A tyrosine, set among leucine and valine side chains on one helix, marks the binding site on this response regulatory domain-containing protein from Myxococcia. The helix runs into a glycine-containing loop, and a second helix nearby contributes valine, aspartate and arginine.

Target sequence: MNVNVATERKSLKVLIVEDTKTITNLLQVYLMGWGLEFVDAPNGAVGLNKAREFKPDLIISDVQMPEMDGFALCAAVRADSNLHDTPFMLLTSLKDDASRKKGQLVGASAFLNKPVSVDDLRSKVRDMLKLPATK

The starting design is a minibinder of 85 residues.

Starting sequence: MLRELIERFLEIMQAMFEILMMMFERLMEVAEEMRHHHHHHEHEEEYEALLEEFVRAVRKAFDAFKNMLYEIFMEELEEELRRRQ

Modelled complex:
Amino acid sequence: MNVNVATERKSLKVLIVEDTKTITNLLQVYLMGWGLEFVDAPNGAVGLNKAREFKPDLIISDVQMPEMDGFALCAAVRADSNLHDTPFMLLTSLKDDASRKKGQLVGASAFLNKPVSVDDLRSKVRDMLKLPATK
Amino acid sequence: MLRELIERFLEIMQAMFEILMMMFERLMEVAEEMRHHHHHHEHEEEYEALLEEFVRAVRKAFDAFKNMLYEIFMEELEEELRRRQ
């Protein structure tokens, strides 16, 4: 905890792709305390453009979105030569087990069930970004 | 229904408050270290970064709180209008 000075060199960037601003803000608050920089996008198309522009260290995306859903976004990220290794987490409902299998097929790195638990989210993000434990 | 929405709201508030308290405690720890070590430059930069992140966290939590309350009240209004049919 007292060694967070190491993050001064470069803040890790998290892109959140979610069409509801309230949920976007909630996810960002849940992930505070590590000095992360947040970029948000309201849909998959904007999310892909921002992923290309900002080269995030992690992408968190809802599955169900209009136009370009989270699966299509993940597939596009995996097909991009500059982004194909980017950790990608999908937020999915408990009733969507077929969606979990589809996410694995498109190359998602992790899944989190809705409603999002702060402890589960922080644990998965900490592990994916190699962040220090916090209280 | 409305009870379930309120219960989820309260759970989310508690989770956000725990994060804010964790950040506040860290901020106070750094402030105490600055007082003990005569304001070393490294501690000042850490304090400023933590304060900036804490202020952002408070703003986002407040916005989420307001929007969730609005959604709860709009759900109650929708229920009321449905009953009048």
């Amino acid at each position: 905890m007292n060694v967070n000075v190491a993050t001064e060199r470069k803040s890790l960037k998290v892109l959140i792709v979610e069409d509801t601003k309230t949920i976007t803000n909630l996810l960002q608050v849940y992930l505070m305390g590590w000095g992360l920089e947040f970029v948000d996008a309201p849909n998959g198309a904007v999310g892909l453009n921002k992923a290309r522009e900002f080269k995030p260290d992690l992408i968190i995306s809802d599955v169900q979105m209009p136009e370009m859903d989270g699966f299509a976004l993940c597939a596009a990220v995996r097909a991009d030569s500059n982004l194909h290794d980017t950790p990608f987490m999908l937020l999915t409902s408990l009733k969507d087990d077929a969606s979990r299998k589809k996410g694995q097929l498109v190359g998602a790195s992790a899944f989190l069930n809705k409603p999002v638990s702060v402890d589960d989210l922080r644990s998965k993000v900490r592990d994916m970004l190699k962040l220090p434990a916090t209280k | 229904m409305l009870r379930e929405l309120i219960e989820r709201f309260l759970e989310i508030m508690q989770a956000m408050f725990e994060i804010l308290m964790m950040m506040f405690e860290r901020l106070m720890e750094v402030a105490e270290e600055m007082r003990h070590h005569h304001h070393h430059h490294e501690h000042e930069e850490e304090y400023e970064a933590l304060l900036e992140e804490f202020v952002r966290a408070v703003r986002k939590a407040f916005d989420a709180f307001k929007n969730m309350l609005y959604e709860i009240f709009m759900e109650e209004l929708e229920e009321e209008l449905r009953r009048r049919q």

The binder's first helix lays I12, A15, M16 and I19 across the target's L26, V29, Y30, V118 and R122. On its second helix, E53 hydrogen bonds to the backbone of the target's loop, K60 to target Q28, and N67 to target T22. Each round mutates the parent sequence, the best binder so far, and is judged against it. All structures and effects here come from comparing computed models, and none has been measured.

## Round 1: A15L

A15L is predicted to weaken binding greatly. In the parent, this alanine on the first helix sits against the target's Y30 and V118, but with leucine the model finds no reliable way to dock the binder. The likely reason is space: a methyl group fits where a branched side chain would push the helix away.

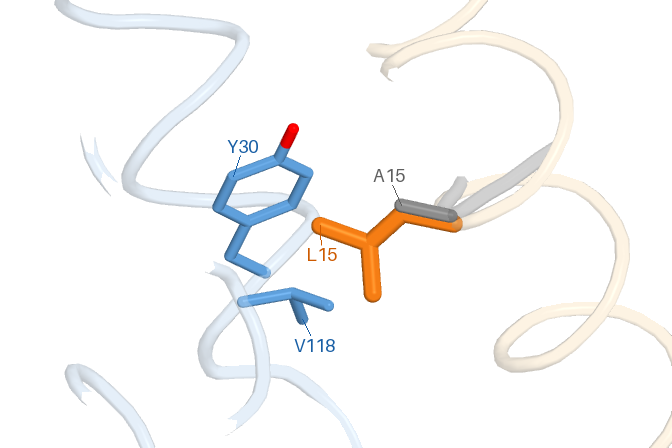
A15L, overlaid on the parent's pose beside target Y30 and V118, with the old side chain gray, the new one orange and target residues blue. In every panel, a dashed line is a polar contact in that particular model; the text goes by what most predictions agree on, which may be fewer bonds.

## Round 2: V30L

V30L brings a large predicted gain and becomes the parent sequence. Neither valine nor leucine at this first-helix position makes lasting contact with the target, although binder M22 now reaches target R122. Leucine favors helices more than valine does, so the effect may be indirect, through a steadier or better positioned helix.

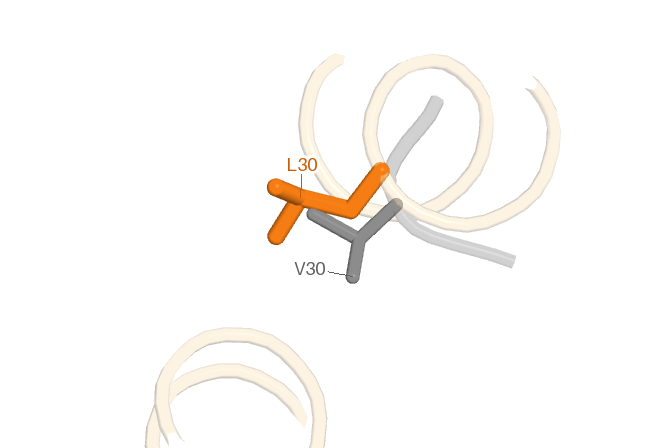
V30L, with no target residue near enough to be drawn.

## Round 3: E46D and K60N

With E46D and K60N, the binder is far less likely to bind, by the model, and has no convincing placement. Binder E46 lies away from the interface, whereas K60 stretches across target N25, Q28 and M32 and hydrogen bonds to Q28. Asparagine may be too short to cover that surface. Both new residues are also poorer helix formers, so either could contribute.

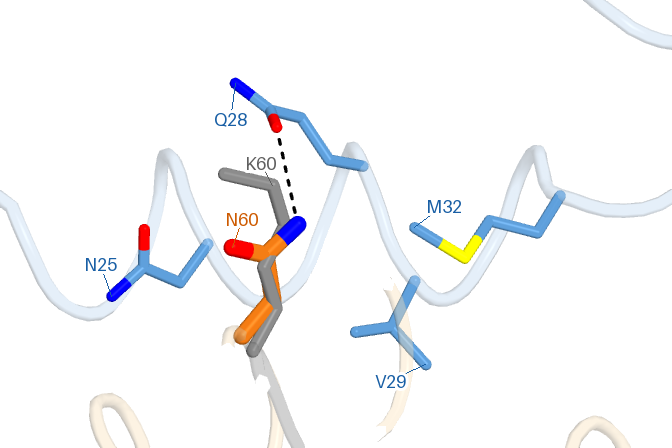
K60N with target N25, Q28, V29 and M32.

## Round 4: E53V, A61G and D63Q

Together, E53V, A61G and D63Q cause a large predicted loss. The parent's E53 rests on target M32 and G33 and hydrogen bonds to the backbone of G33 and G35, which a valine side chain cannot do. Binder A61 only grazes target V29, as D63 does target N25. The variant cannot be docked with confidence; the missing carboxylate is a plausible cause, as is a helix loosened by glycine.

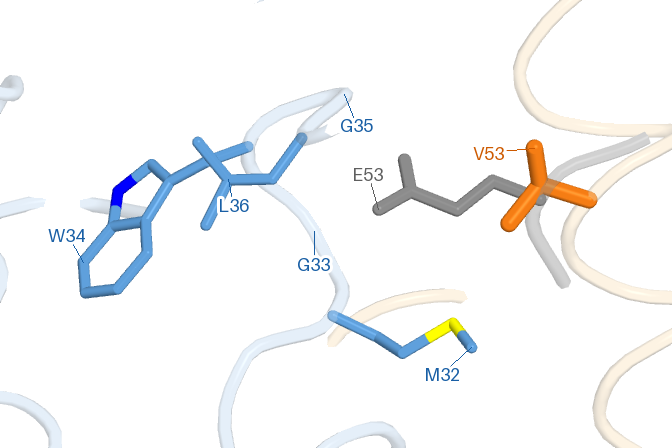
E53V, overlaid on the parent's pose beside the target loop from M32 to L36.

## Round 5: M16I, K60L and D63Q

M16I, K60L and D63Q are predicted to strengthen binding, and all three are carried forward. Binder I16 touches only target V29, where methionine also reached L26 and Y30. Binder L60 gives up the hydrogen bond to target Q28 and the contact with M32, but lies against N25, Q28 and V29. Binder Q63, like the aspartate before it, just brushes target N25.

Leucine's nonpolar contact with V29 may be the benefit, though no mutation is isolated here. The lysine's hydrogen bond is evidently dispensable in this combination.

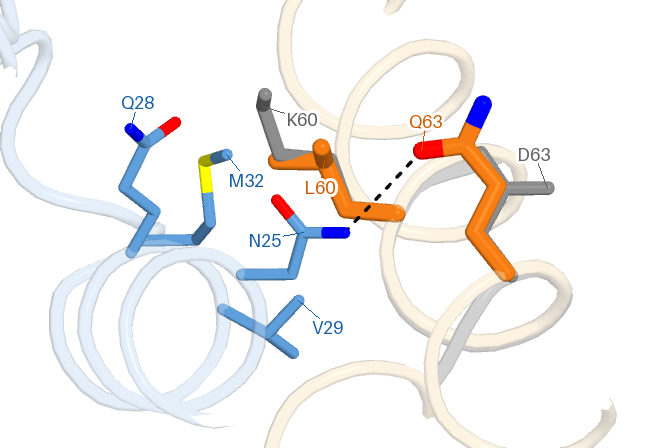
K60L and D63Q with target N25, Q28, V29 and M32.

## Round 6: I16M and H43Y

Combining I16M with H43Y gives a predicted loss, and the parent stays. Methionine regains target L26 and Y30 alongside V29, while binder L60 loses its contact with V29. Position 43, on the second helix, stays clear of the target with either side chain. Broader contact at position 16 does not guarantee improvement, and the cost cannot be assigned to either mutation.

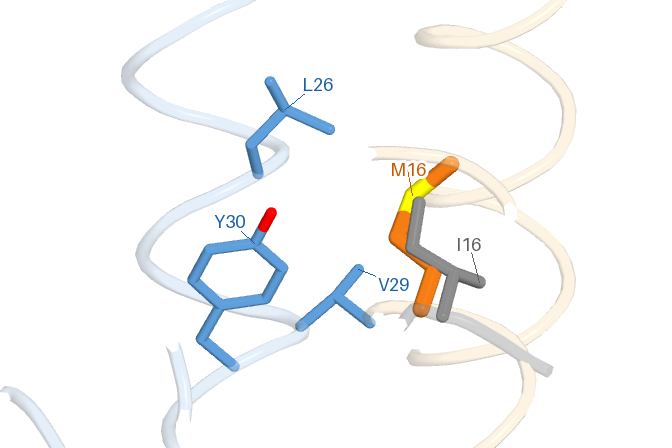
I16M with target L26, V29 and Y30.

## Round 7: I16F and I19D

I16F with I19D is predicted to weaken binding severely, leaving no dependable model of the complex. The parent's I19 lies against target Y30, V118 and R122. Aspartate might seem a partner for that arginine, but it would also bring a charge against nonpolar surface, where shedding water is costly. Phenylalanine at position 16 may add crowding near target V29.

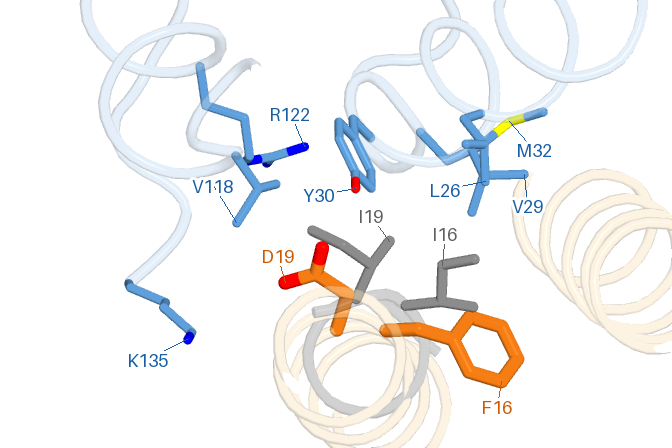
I19D and I16F, overlaid on the parent's pose, with target residues including V29, Y30, V118 and R122.

## Round 8: R26E

R26E alone produces a large predicted loss. Neither side chain at this first-helix position holds a steady contact with the target, so the contacts do not explain the result. Reversing the charge could disturb the binder's own helix, which already carries E25 and E29 nearby, but that is conjecture.

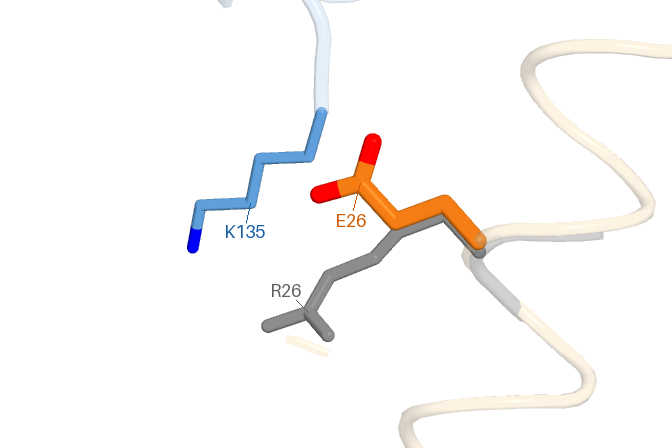
R26E with target K135.

## Round 9: I12T, R26E and E29D

A variant carrying I12T, R26E and E29D is much less likely to bind, by the model. Threonine keeps isoleucine's contact with target L26, binder E26 still has no steady partner, and binder D29 gains only a glancing contact with target K135. Elsewhere, binder R8 leaves target P115. Since R26E was costly by itself on this parent, it may account for the loss.

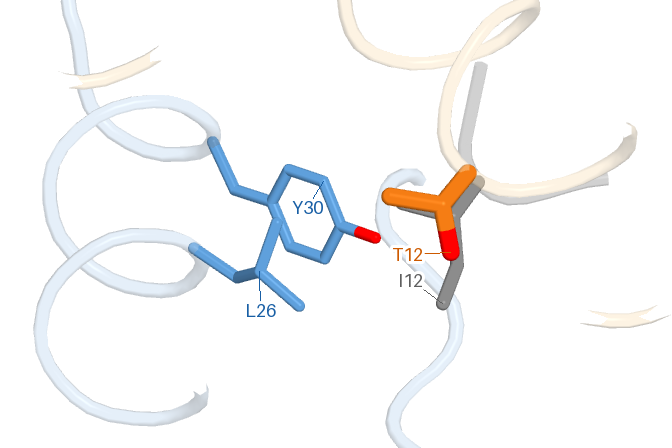
I12T with target L26 and Y30.

## Round 10: I19M, L60A and A61K

The predicted loss from I19M, L60A and A61K is large, and the binder's position becomes uncertain. Methionine replaces the branched isoleucine lying against target Y30, V118 and R122. Alanine removes most of the side chain covering target N25, Q28 and V29, and lysine puts a long, charged group where binder A61 skimmed V29. Any of these could spoil the fit.

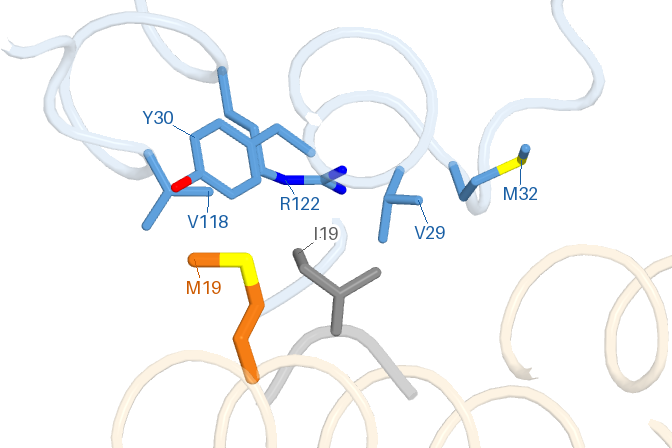
I19M, overlaid on the parent's pose, with target V29, Y30, M32, V118 and R122.

## Round 11: I16L

I16L is predicted to weaken binding sharply. Yet leucine touches target L26 and Y30 as well as V29, isoleucine's only partner. The two residues are isomers, which suggests that shape matters here: leucine branches farther from the backbone and may reach those neighbors only by fitting awkwardly.

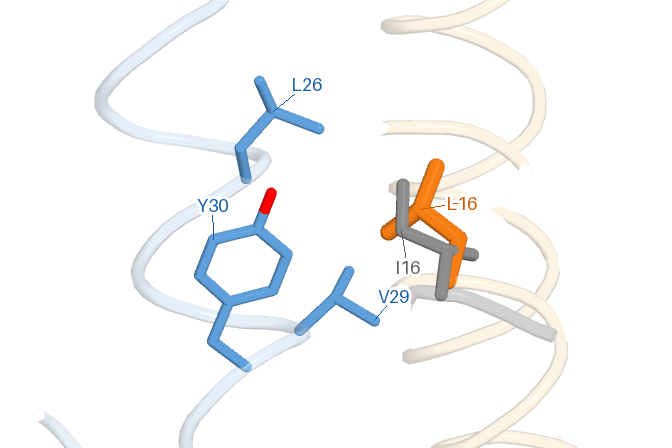
I16L with target L26, V29 and Y30.

## Round 12: I12T

On its own, I12T leaves predicted binding essentially unchanged and is not kept. Threonine, branched like isoleucine but smaller and more polar, still rests on target L26. This tolerance supports the inference that the other mutations drove the loss in round 9.

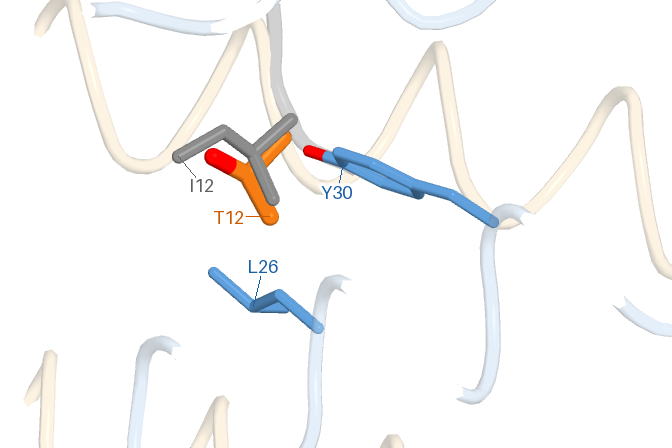
I12T alongside target L26 and Y30.

## Round 13: I16M and A64V

I16M paired with A64V yields a predicted gain, and both enter the parent sequence. Methionine again spans target L26, V29 and Y30, and binder L60 again loses V29. On the second helix, valine keeps alanine's contact with target L26 and adds N25.

The same I16M accompanied a loss in round 6, so its partner mutation appears to matter. Valine may fill spare room against the target helix, although A64V is not tested alone.

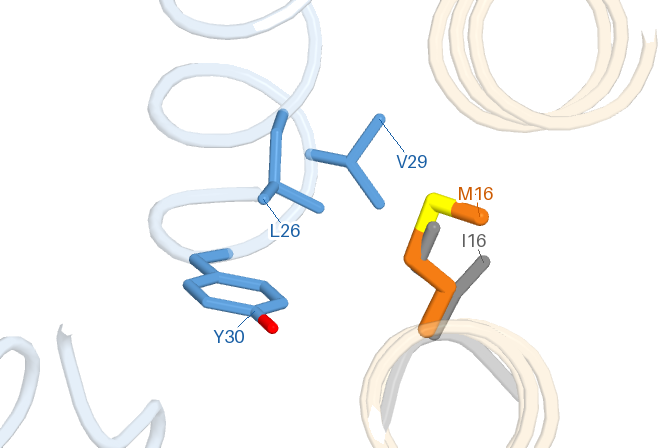
I16M among target L26, V29 and Y30.

## Round 14: A15G and R26E

A15G and R26E together make little difference to predicted binding, so the parent is retained. Glycine only skims target Y30 and V118, while binder I19 picks up Y30, perhaps compensating. Binder E26 now brushes target G33. The heavy penalty for R26E in round 8 does not recur, which suggests that it depends on the surrounding sequence.

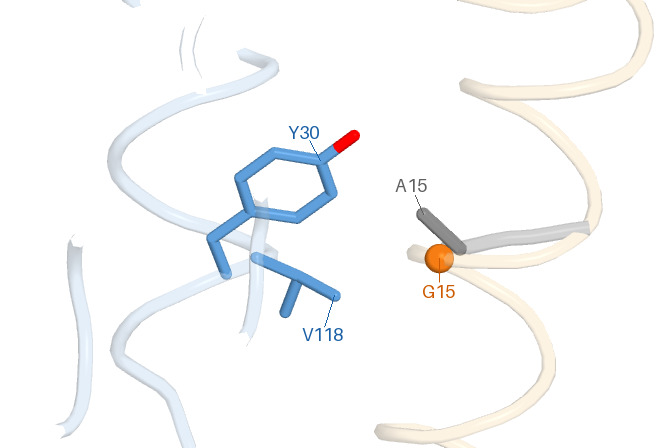
A15G with target Y30 and V118.

## Round 15: M16W

With M16W, the model rates binding as far less likely. Tryptophan retains target V29 but loses L26 and Y30, and binder I19 exchanges target R122 for Y30 and M32. Isoleucine also touched only V29 and served well, so the trouble is probably the rigid, bulky ring disturbing the packing around it.

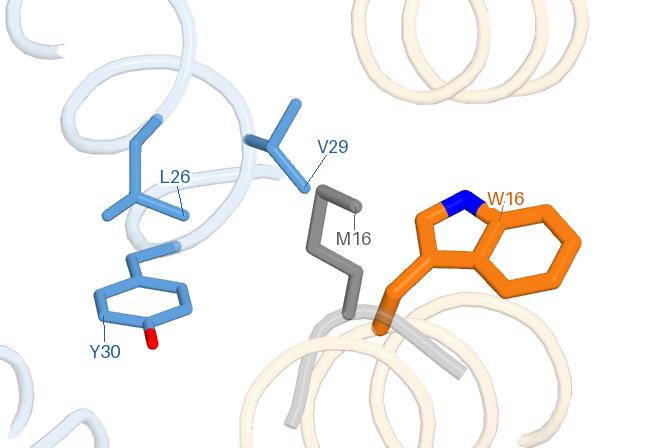
M16W with target L26, V29 and Y30.

## Round 16: A15R and E53I

A15R and E53I lead to a steep predicted loss, with no trustworthy docked arrangement. Arginine puts bulk and charge into the close approach to target Y30 and V118, where leucine already fared badly. Isoleucine cannot reproduce the hydrogen bonds from binder E53 to the backbone of target G33, W34 and G35. Either change might be enough.

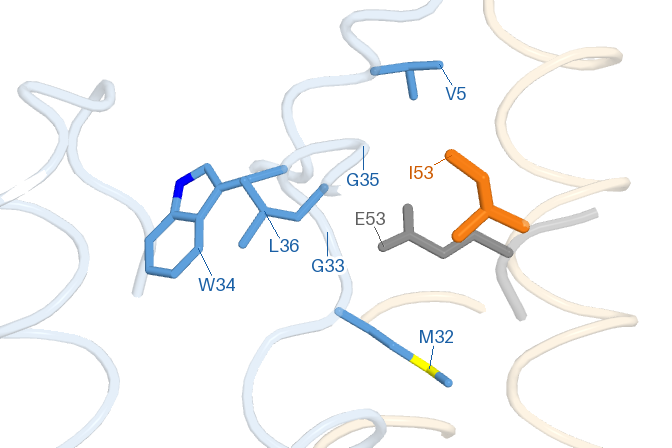
E53I with target V5 and the loop from M32 to L36.

## Round 17: A15G

Predicted binding holds about level with A15G alone, and alanine stays. Contact with target Y30 and V118 fades, binder I19 gains target Y30 and M32, and binder R8 loses target P115. Read with round 1, this suggests that position 15 needs to be small more than it needs a methyl group.

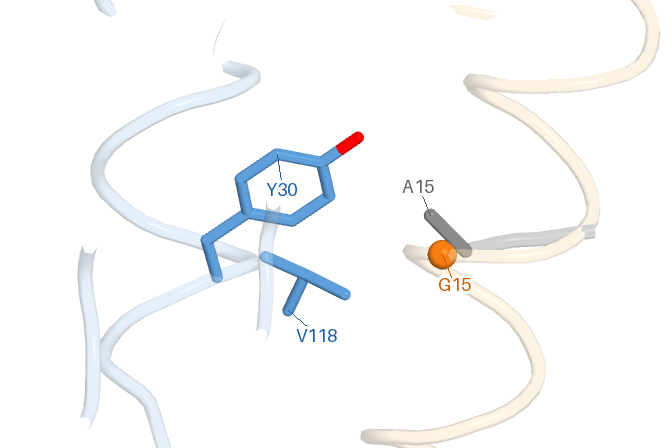
A15G beside target Y30 and V118.

## Round 18: I19K, M23L and E53I

I19K, M23L and E53I are predicted to weaken binding greatly, and the model cannot settle on a complex. Lysine brings a positive charge to where isoleucine lay against target V118 and the positive R122. Leucine changes the shape of the side chain on target M32 and G33, and E53I again removes the carboxylate that bonds to the loop. Their separate costs are unknown.

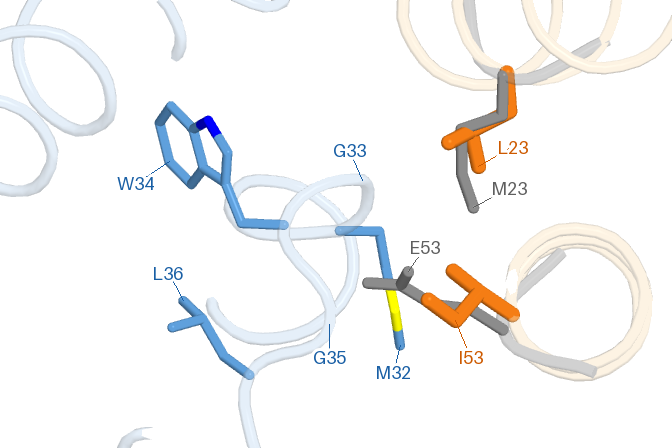
E53I and M23L, overlaid on the parent's pose beside the target loop from M32 to L36.

## What the predictions favor

The best design is the parent from round 13, which differs from the start by V30L, K60L, D63Q and A64V. It is confidently docked and predicted to bind far better than the starting design.

Final sequence: MLRELIERFLEIMQAMFEILMMMFERLMELAEEMRHHHHHHEHEEEYEALLEEFVRAVRLAFQVFKNMLYEIFMEELEEELRRRQ

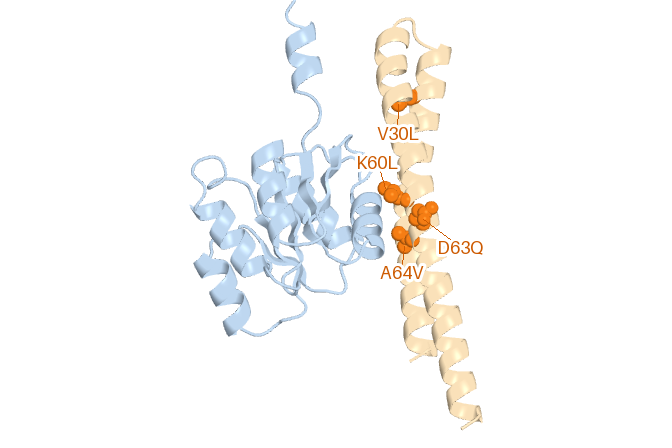
The final complex, with the target pale blue, the binder pale orange and the side chains that differ from the start as orange spheres.

On the binder's first helix, the predictions favor a closely fitted nonpolar face. Position 15, against target Y30 and V118, should be alanine or glycine. Position 16, over target L26, V29 and Y30, suits methionine or isoleucine, depending on the other residues. Isoleucine is the supported choice at 19, against target V118 and R122, while position 12 accepts isoleucine or threonine on target L26. Leucine is favored at 30 despite lying outside the interface.

On the second helix, the models favor glutamate at 53 to hydrogen bond to the target's loop backbone, with leucine at 60 and valine at 64 against target N25, Q28 and L26. Binder N67 keeps its hydrogen bond to target T22, though its importance is untested.

The clearest things to avoid are bulk at binder position 15 and leucine or tryptophan at 16, with R26E a risk in some backgrounds. Charge at 19, short side chains at 60 and nonpolar replacements at 53 also accompany large predicted losses, but always alongside other mutations, so those warnings are less certain.